The surface this binder covered on a bacterial glycine cleavage system H protein ran from the polar end of a helix, across an acidic loop, to a patch of strands and a turn where hydrophobic side chains lay among charged ones. The binder was an antibody Fv.

Target sequence: MPELDSYRFTRTHEWVCPQGQGEALVGISDHAQSQLGDVIFLELPTVGAHLKAGDRLGAIESVKAASDLYSPASGEVAEVNPALTATPELVNQDPYQTGWLFRLKLEGDLPAGLMDAAAYDSYAQSDPH

Starting binder: VH: QVQLVQSGAEVKKPGASVKVSCKAFGYTNTNNLLHWVRQAPGQGLEWVGWIHLNRDVTNYAQKFQGRVTMTRDTSISTAYMELSRLRSDDTAVYYCARILKIFTDGSAESYWGQGTMVTVSS VL: DIQMTQSPSSVSASVGDRVTIACRASQSISNNLNWYQQRPGKAPQLLIYAASNLFSGVPSRFSGSGSGTDFTLTINSLQPEDFATYYCQQLKSTPLTFGGGTKLEIK

Structure prediction before any mutation:
């Protein structure tokens, strides 16, 4: 389990982690992947797409559920994780590291309303889903 | 709401094929998987596979790989399971099912068709 | 593949009894477990999802517990309509697998 101090979380269970040089990685939380079950499909944004915080960026599906994914931050999609085409289960196995979804070239600061890891853990434990 | 209605019973000889249909009524576009589950007389439940209704992608249990084909026709909200090279131990009730869909508000849906008896006898 | 072992295979009980049925997964499935009731000649019906959540319309005398590998279905104060076969099922990963079933018979 990596140190989550720099991670910020949405109420829809996405995370954003700044990587320096105005870029960040985006993924889903360990809580989200465990509640969802094994991932069977991912719809991810196109490289070069511009996202605003809160935009629908795609979807994630398991045998029991499908959920829309929303961007935690504004920016341009710089890269989509190439490993997920062949190995989408990385999202389940390693959601905070190798299971990242895409990389953003950030436009401005992260939204002020994002939760840190402690606030997210409290929120996720109180959310039955 | 959603109702799954299956085609009628079939009697087949060994070596033949059967194609069972499953029509959805009360449609919602948010339930992406349709499963097929069978039950031999007096036996438990056995998962055959699923088809993703929006992506037309399938996943079959290894036991049926090479003998089962799942398809769908979205224009009439109908899915199909075809099982080939039938054997007597394929005699079973075949169910289509939306096994579980959990929505963001925490509600859940689960629907099963009424079942289709397929009898394989010489 | 994840094997689901269900016990007992059958149980005799009287109206008003409390019955428990166990289900064990061969590896952790977190809470990805369903319980079903199946009456003779009918399709299975969902009772419990996510190990402990009661499905809509299911009487509160049914409850589920457990996480990981060990799960229990409990039926408090059996009613005549509860005499049926019960199955657990894991939804963690494909192939989806069911327990062998527990036939609940009237004593």
């Amino acid at each position: 389990m990596p140190e989550l101090d720099s991670y910020r979380f949405t109420r829809t269970h996405e995370w954003v982690c700044p990587q320096g040089q105005g870029e960040a990685l985006v993924g889903i939380s360990d809580h989200a992947q465990s509640q969802l079950g094994d991932v069977i499909f991912l719809e991810l944004p196109t490289v070069g797409a511009h996202l605003k915080a809160g935009d629908r960026l795609g979807a994630i599906e398991s045998v029991k559920a499908a959920s829309d994914l929303y961007s935690p931050a504004s920016g341009e999609v710089a890269e989509v994780n190439p490993a997920l085409t062949a190995t989408p289960e990385l999202v389940n196995q390693d959601p905070y590291q190798t299971g990242w979804l895409f990389r953003l070239k950030l436009e401005g600061d992260l939204p002020a309303g994002l939760m840190d890891a402690a606030a997210y853990d409290s929120y996720a434990q109180s959310d039955p889903h | 709401q959603v109702q799954l209605v299956q085609s009628g019973a079939e009697v087949k000889k060994p070596g033949a094929s059967v194609k069972v249909s499953c029509k959805a009524f009360g449609y919602t576009n948010t339930n992406n998987l349709l499963h097929w589950v069978r039950q031999a007389p007096g036996q438990g439940l056995e998962w055959v596979g699923w088809i993703h209704l929006n992506r037309d992608v399938t996943n079959y249990a290894q036991k049926f790989q090479g003998r089962v084909t799942m398809t769908r026709d979205t224009s009439i909200s109908t899915a199909y399971m075809e099982l080939s090279r039938l054997r007597s131990d394929d005699t079973a009730v075949y169910y289509c099912a939306r096994i579980l869909k959990i929505f963001t508000d925490g509600s859940a849906e689960s629907y099963w068709g009424q079942g289709t008896m397929v009898t394989v006898s010489s | 593949d994840i094997q689901m072992t269900q016990s007992p295979s059958s149980v005799s009980a009287s109206v008003g009894d409390r019955v428990t049925i166990a289900c064990r997964a061969s590896q952790s499935i977190s809470n990805n477990l369903n319980w079903y009731q199946q009456r003779p000649g009918k399709a299975p019906q969902l009772l419990i999802y996510a190990a402990s959540n009661l499905f809509s319309g299911v009487p509160s005398r049914f409850s589920g517990s457990g996480s990981g590998t060990d799960f229990t279905l409990t039926i408090n104060s059996l009613q005549p309509e509860d005499f049926a076969t019960y199955y657990c099922q894991q939804l963690k990963s494909t192939p989806l697998t069911f327990g062998g079933g527990t036939k609940l018979e009237i004593k």

All structures and binding outcomes here came from prediction, and none was measured. Numbering is sequential along each chain and follows no antibody scheme. Binder residues are marked heavy or light, and unmarked residues belong to the target. Each variant was built on and compared with the reference, the best design up to that point.

The first variant carried light S30Y in CDR-L1, where the serine only grazed S34 on the target helix. Its predicted affinity was greatly improved. The tyrosine packed against S34 and hydrogen-bonded to Q33, while light S93 gained a hydrogen bond to D38. A large ring with a polar tip probably spanned a gap that serine could not. This variant became the reference.

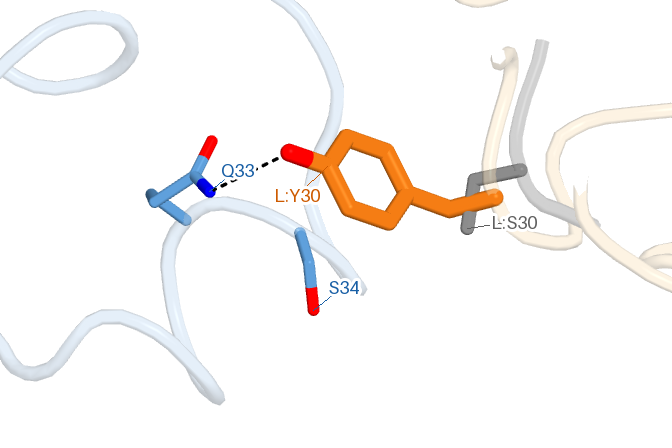
Light S30Y beside Q33 and S34, with the old side chain gray, the new one orange and target residues blue. Each close-up shows one of several predicted models, with close polar atoms joined by dashes; the text follows the consensus of the predictions, so the two can differ.

Light Y30E exchanged that tyrosine, with its contacts to Q33 and S34, for an acid. The edit was predicted to be strongly affinity-reducing. Glutamate hardly reached S34, and hydrogen bonds from light N32 to the S34 backbone and from light S93 to D38 disappeared. A flexible, charged side chain seemed a poor substitute for the ring, despite new contacts elsewhere.

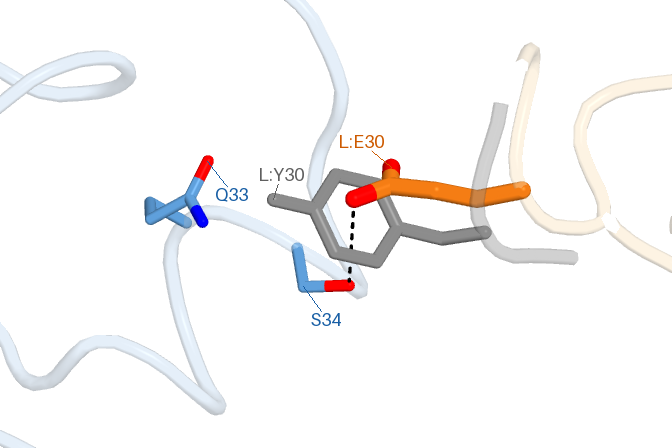
Light Y30E beside target Q33 and S34.

Heavy H52K + light L96V changed a CDR-H2 histidine that lay against and hydrogen-bonded to E61, and a CDR-L3 leucine that rested on V63. The prediction was a steep decline from the reference. No reliable bound arrangement emerged, so there were no new contacts to interpret, and neither edit could be blamed individually.

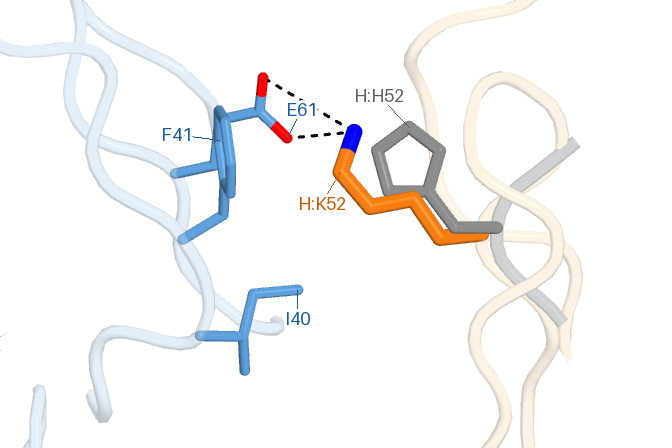
Heavy H52K with target I40, F41 and E61.

Heavy R55N + light N31Q altered a CDR-H2 arginine that lay on F41 and formed a salt bridge with E61, and a CDR-L1 asparagine hydrogen-bonded to Q35. Against the reference, this variant was predicted to bind more weakly. Heavy N55 only brushed F41, light Q31 only brushed Q35 and H129, and light Y30 lost its bond to Q33. Losses on either chain could have been responsible.

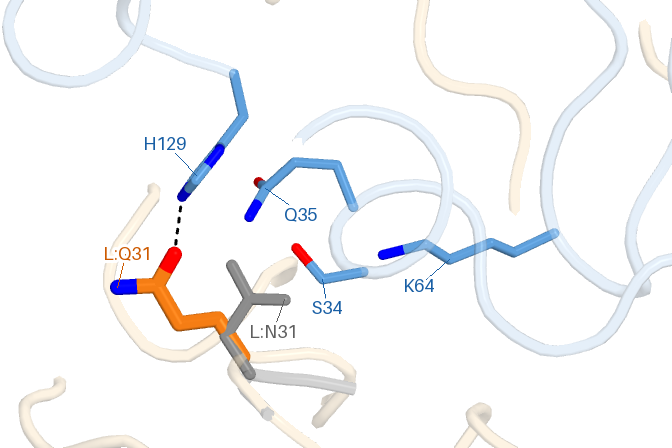
Light N31Q with target S34, Q35, K64 and H129.

Next came heavy N31V + heavy R55K + light N32G + light L96I. Heavy N31 had grazed E61, heavy R55 had engaged F41 and E61, light N32 had hydrogen-bonded to K64 and the S34 backbone, and light L96 had rested on V63. Introduced together, the edits left predicted affinity severely compromised. The complex could not be modelled with confidence. Removing the light N32 side chain, which linked two parts of the target, was one plausible cause.

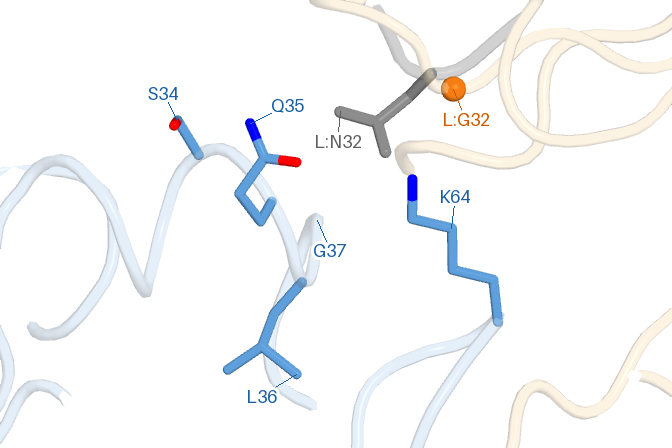
Light N32G with target S34, Q35, L36, G37 and K64.

Heavy L33V + light L91D changed a CDR-H1 leucine packed against I40 and V63, and a CDR-L3 leucine that skimmed V63 and K64. Predicted affinity was classed as improved. Light D91 packed against K64 and formed a salt bridge with it, while heavy V33 kept only V63. Heavy W50 picked up V63 as light L96 lost it. The new charge pair was the likeliest benefit, although it was not tested alone. Both edits entered the reference.

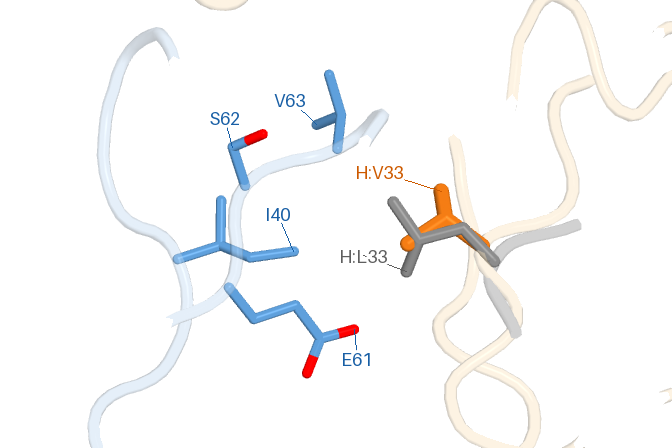
Heavy L33V with target I40, E61, S62 and V63.

Light Y30T + light S93R replaced the tyrosine, which in this reference simply packed against S34, and a CDR-L3 serine hydrogen-bonded to D38. The pair was computed to be affinity-reducing. Threonine hydrogen-bonded to S34 and arginine formed a salt bridge with D38, while heavy H52 stopped packing against E61. The new polar contacts apparently did not make up for the lost packing.

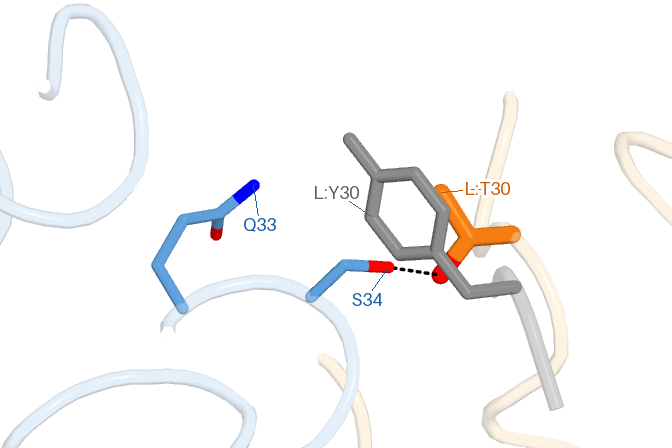
Light Y30T beside target Q33 and S34.

Heavy N29F changed a CDR-H1 asparagine that had no lasting contact with the target. Predicted affinity showed no real departure from the reference. The phenylalanine found no partner either, suggesting that a ring adds little where it cannot reach the target. The edit was not kept.

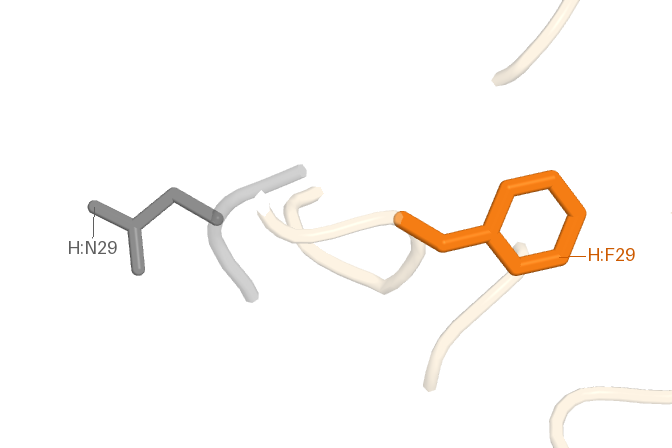
Heavy N29F, with the old binder laid onto the new pose and no target residue near enough to draw.

Heavy R55K + heavy K101A + heavy A108P + light F55L changed the arginine on F41 and E61, a CDR-H3 lysine that grazed K64 and A66, and two residues without steady target contacts. Compared with the reference, the variant was expected to bind more weakly. Heavy K55 still lay on F41 but made no salt bridge, heavy A101 grazed K64, and the other two stayed out of contact. Heavy H52 also lost its packing against E61. A looser hold on that glutamate may have contributed, since keeping the positive charge did not preserve the bridge.

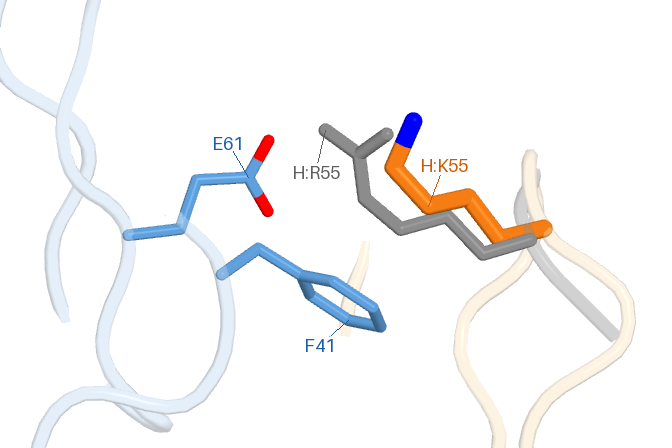
Heavy R55K with target F41 and E61.

Light Y30T + light K92N replaced the ring on S34 and a CDR-L3 lysine that held D38 through both a salt bridge and a backbone-to-backbone hydrogen bond. Placed in the binder, these edits compromised the modelled affinity. Threonine still packed against S34, and asparagine kept the backbone bond but lost the bridge. The smaller packing surface, the missing charge or both could have explained the result.

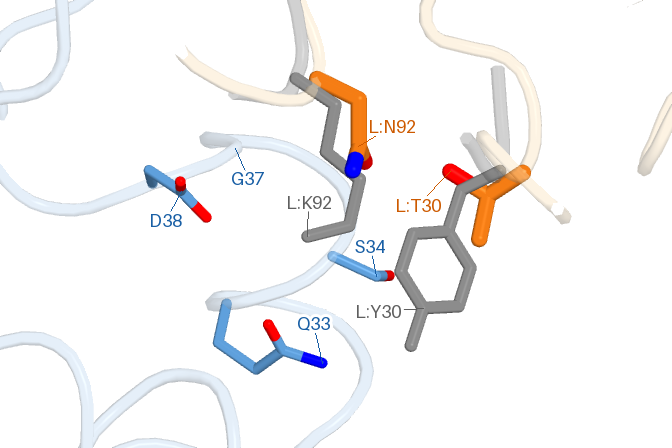
Light Y30T + light K92N with target Q33, S34, G37 and D38.

Heavy V33G + heavy R55Q changed the valine on V63 and the arginine on F41 and E61. Predicted affinity was classed as compromised. Glycine made no steady contact and glutamine retained only F41, although light L96 returned to V63. The variant had given up both hydrophobic packing and a charge pair, and either might have mattered.

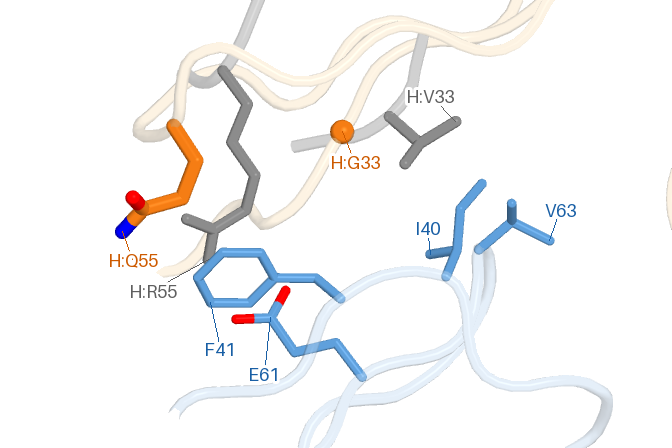
Heavy V33G + heavy R55Q with target I40, F41, E61 and V63.

Heavy R55H + light K92R changed the same arginine along with the lysine paired to D38. The combination was predicted to be affinity-neutral and was not kept. Histidine stayed on F41 without bridging to E61, while light R92 preserved both links to D38 and added a hydrogen bond to Q33. A gain may have offset a loss, or histidine may have been an adequate replacement in itself.

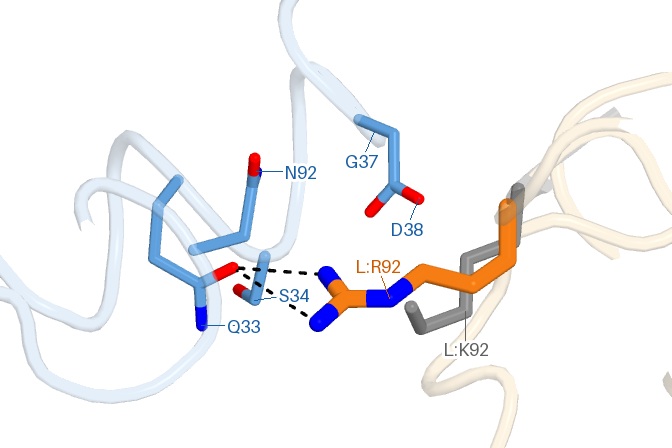
Light K92R with the target's Q33, S34, G37, D38 and N92.

Heavy V33F + heavy H35V + heavy T104R + light S93G came next. Heavy V33 had packed against V63, heavy H35 had brushed it, heavy T104 in CDR-H3 had brushed A66 and S67, and light S93 had hydrogen-bonded to D38. The prediction was an improvement over the reference, and all four edits were carried forward.

Heavy F33 spread across I40, F41, E61, S62 and V63. Heavy H52 and heavy V57 settled against F41, and heavy I102 against K64, while the other three new residues made little or no contact. The ring probably filled the space over the strands better, perhaps helped by the smaller heavy V35, but no edit was isolated.

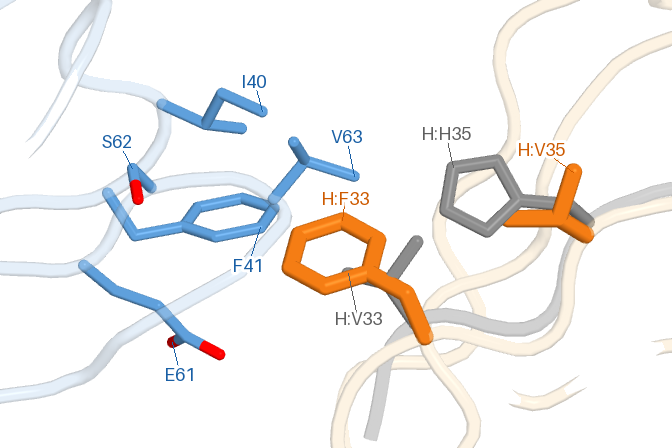
Heavy V33F + heavy H35V with target I40, F41, E61, S62 and V63.

Heavy F33V + heavy V35H + heavy K101A + light K92R changed that broadly packed ring, the nearby valine that was out of contact, the lysine skimming K64 to A66, and the lysine on D38. Relative to the reference, the variant was predicted to bind more weakly. Heavy V33 merely grazed I40 and V63, heavy A101 grazed K64, and the recently gained packing on F41 and K64 vanished. Heavy H35 now packed against V63 and light R92 again reached Q33, but these gains seemed too small to replace the ring.

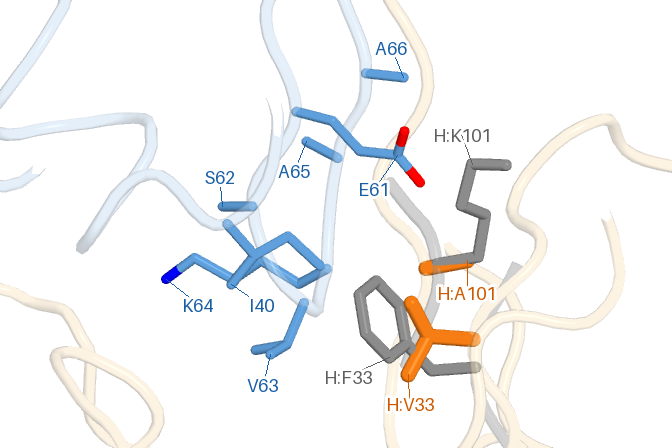
Heavy F33V + heavy K101A with target I40 and E61 through A66.

In heavy N32D + heavy W50F + heavy H52R + light N53L, the original heavy N32 and heavy H52 had hydrogen-bonded to E61, with the histidine also lying against F41 and E61. Heavy W50 in CDR-H2 had rested on I40, and light N53 had no steady contact. Introduced together, the edits lowered predicted affinity. Heavy R52 formed a salt bridge with E61, but heavy D32 lost contact, heavy F50 moved to V63, and heavy F33 lost F41, E61 and S62. Light L53 remained out of contact. Repulsion between the acids and disturbed aromatic packing were both plausible causes.

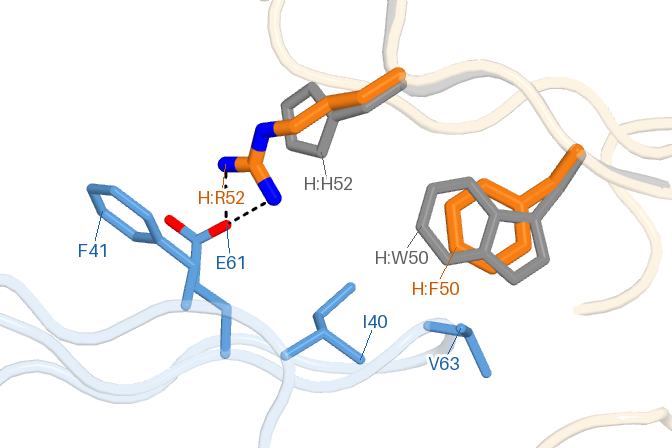
Heavy W50F + heavy H52R with target I40, F41, E61 and V63.

Heavy V57I + light Y30N changed a CDR-H2 valine on F41 and the tyrosine, which here engaged both Q33 and S34. Predicted affinity was classed as severely compromised. Isoleucine scarcely met F41, asparagine scarcely met S34, and heavy F33 and heavy H52 both came away from F41. This fitted the earlier losses of the tyrosine, though the bulkier isoleucine may also have unsettled its neighbours.

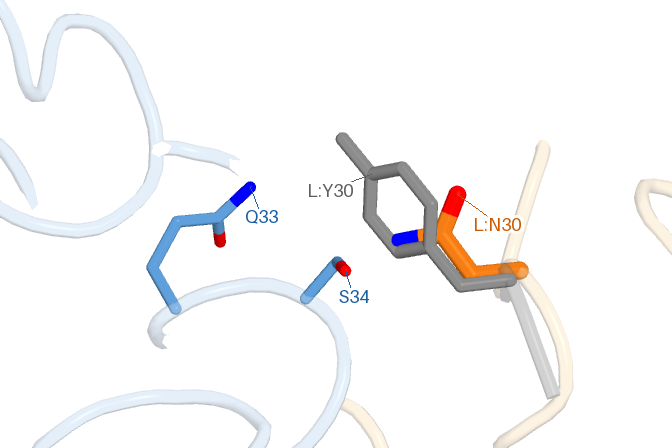
Light Y30N beside target Q33 and S34.

Heavy W50Q + heavy I102M replaced the tryptophan on I40 and a CDR-H3 isoleucine that packed against K64 and bonded to it backbone to backbone. The pair was computed to be strongly affinity-reducing. Methionine kept both interactions, whereas glutamine only brushed I40 and V63. Heavy F33 lost F41 and E61, and heavy H52 lost F41. The tryptophan was therefore the likelier loss, perhaps because it had supported the neighbouring rings.

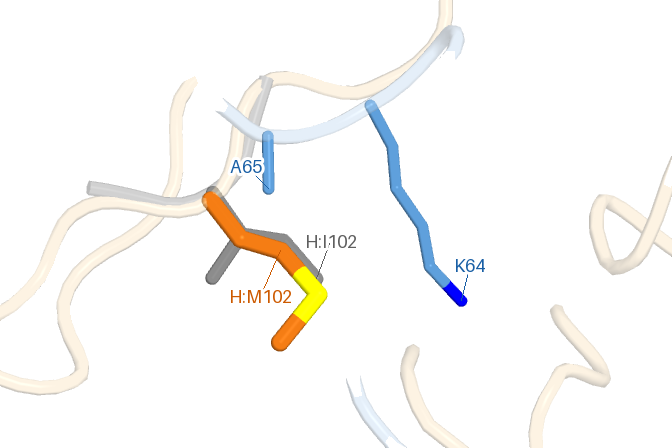
Heavy I102M with target K64 and A65.

The best design overall was the variant made with heavy V33F + heavy H35V + heavy T104R + light S93G. Relative to the start it carried heavy L33F + heavy H35V + heavy T104R + light S30Y + light L91D + light S93G. It was predicted to bind far better than the start, with a confidently modelled interface.

Final binder: VH: QVQLVQSGAEVKKPGASVKVSCKAFGYTNTNNFLVWVRQAPGQGLEWVGWIHLNRDVTNYAQKFQGRVTMTRDTSISTAYMELSRLRSDDTAVYYCARILKIFRDGSAESYWGQGTMVTVSS VL: DIQMTQSPSSVSASVGDRVTIACRASQSIYNNLNWYQQRPGKAPQLLIYAASNLFSGVPSRFSGSGSGTDFTLTINSLQPEDFATYYCQQDKGTPLTFGGGTKLEIK

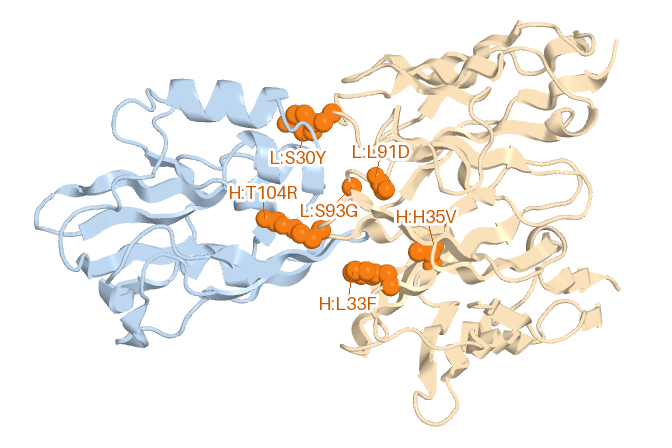
The final complex, with the target pale blue, the binder pale orange and side chains that differ from the start as orange spheres.

Against this target, the predictions favored aromatic packing in two places. At the helix, light Y30 covered S34 and could bond to Q33, and it was the only edit to give a gain by itself. Over I40, F41 and V63, they favored heavy F33 surrounded by heavy W50, heavy H52, heavy V57 and light L96.

They also favored a partner for each of the site's charges. E61 took hydrogen bonds from heavy N32 and heavy H52 and a salt bridge from heavy R55, although histidine there was tolerated alongside light K92R. K64 paired with acidic light D91, bonded to light N32 and lay against hydrophobic heavy L100 and heavy I102. D38 paired with lysine or arginine at light 92, and the asparagines at light 31 and 32 bonded to the helix.

The changes to avoid, judged mostly from combined edits, were replacing light Y30 with a small or acidic residue, shrinking heavy 33 or heavy 50 from their rings, putting a long basic side chain at heavy 52, stripping light N32, and placing an acid beside E61. An added salt bridge or hydrogen bond did not rescue predicted affinity in the variants that gave up the aromatic packing.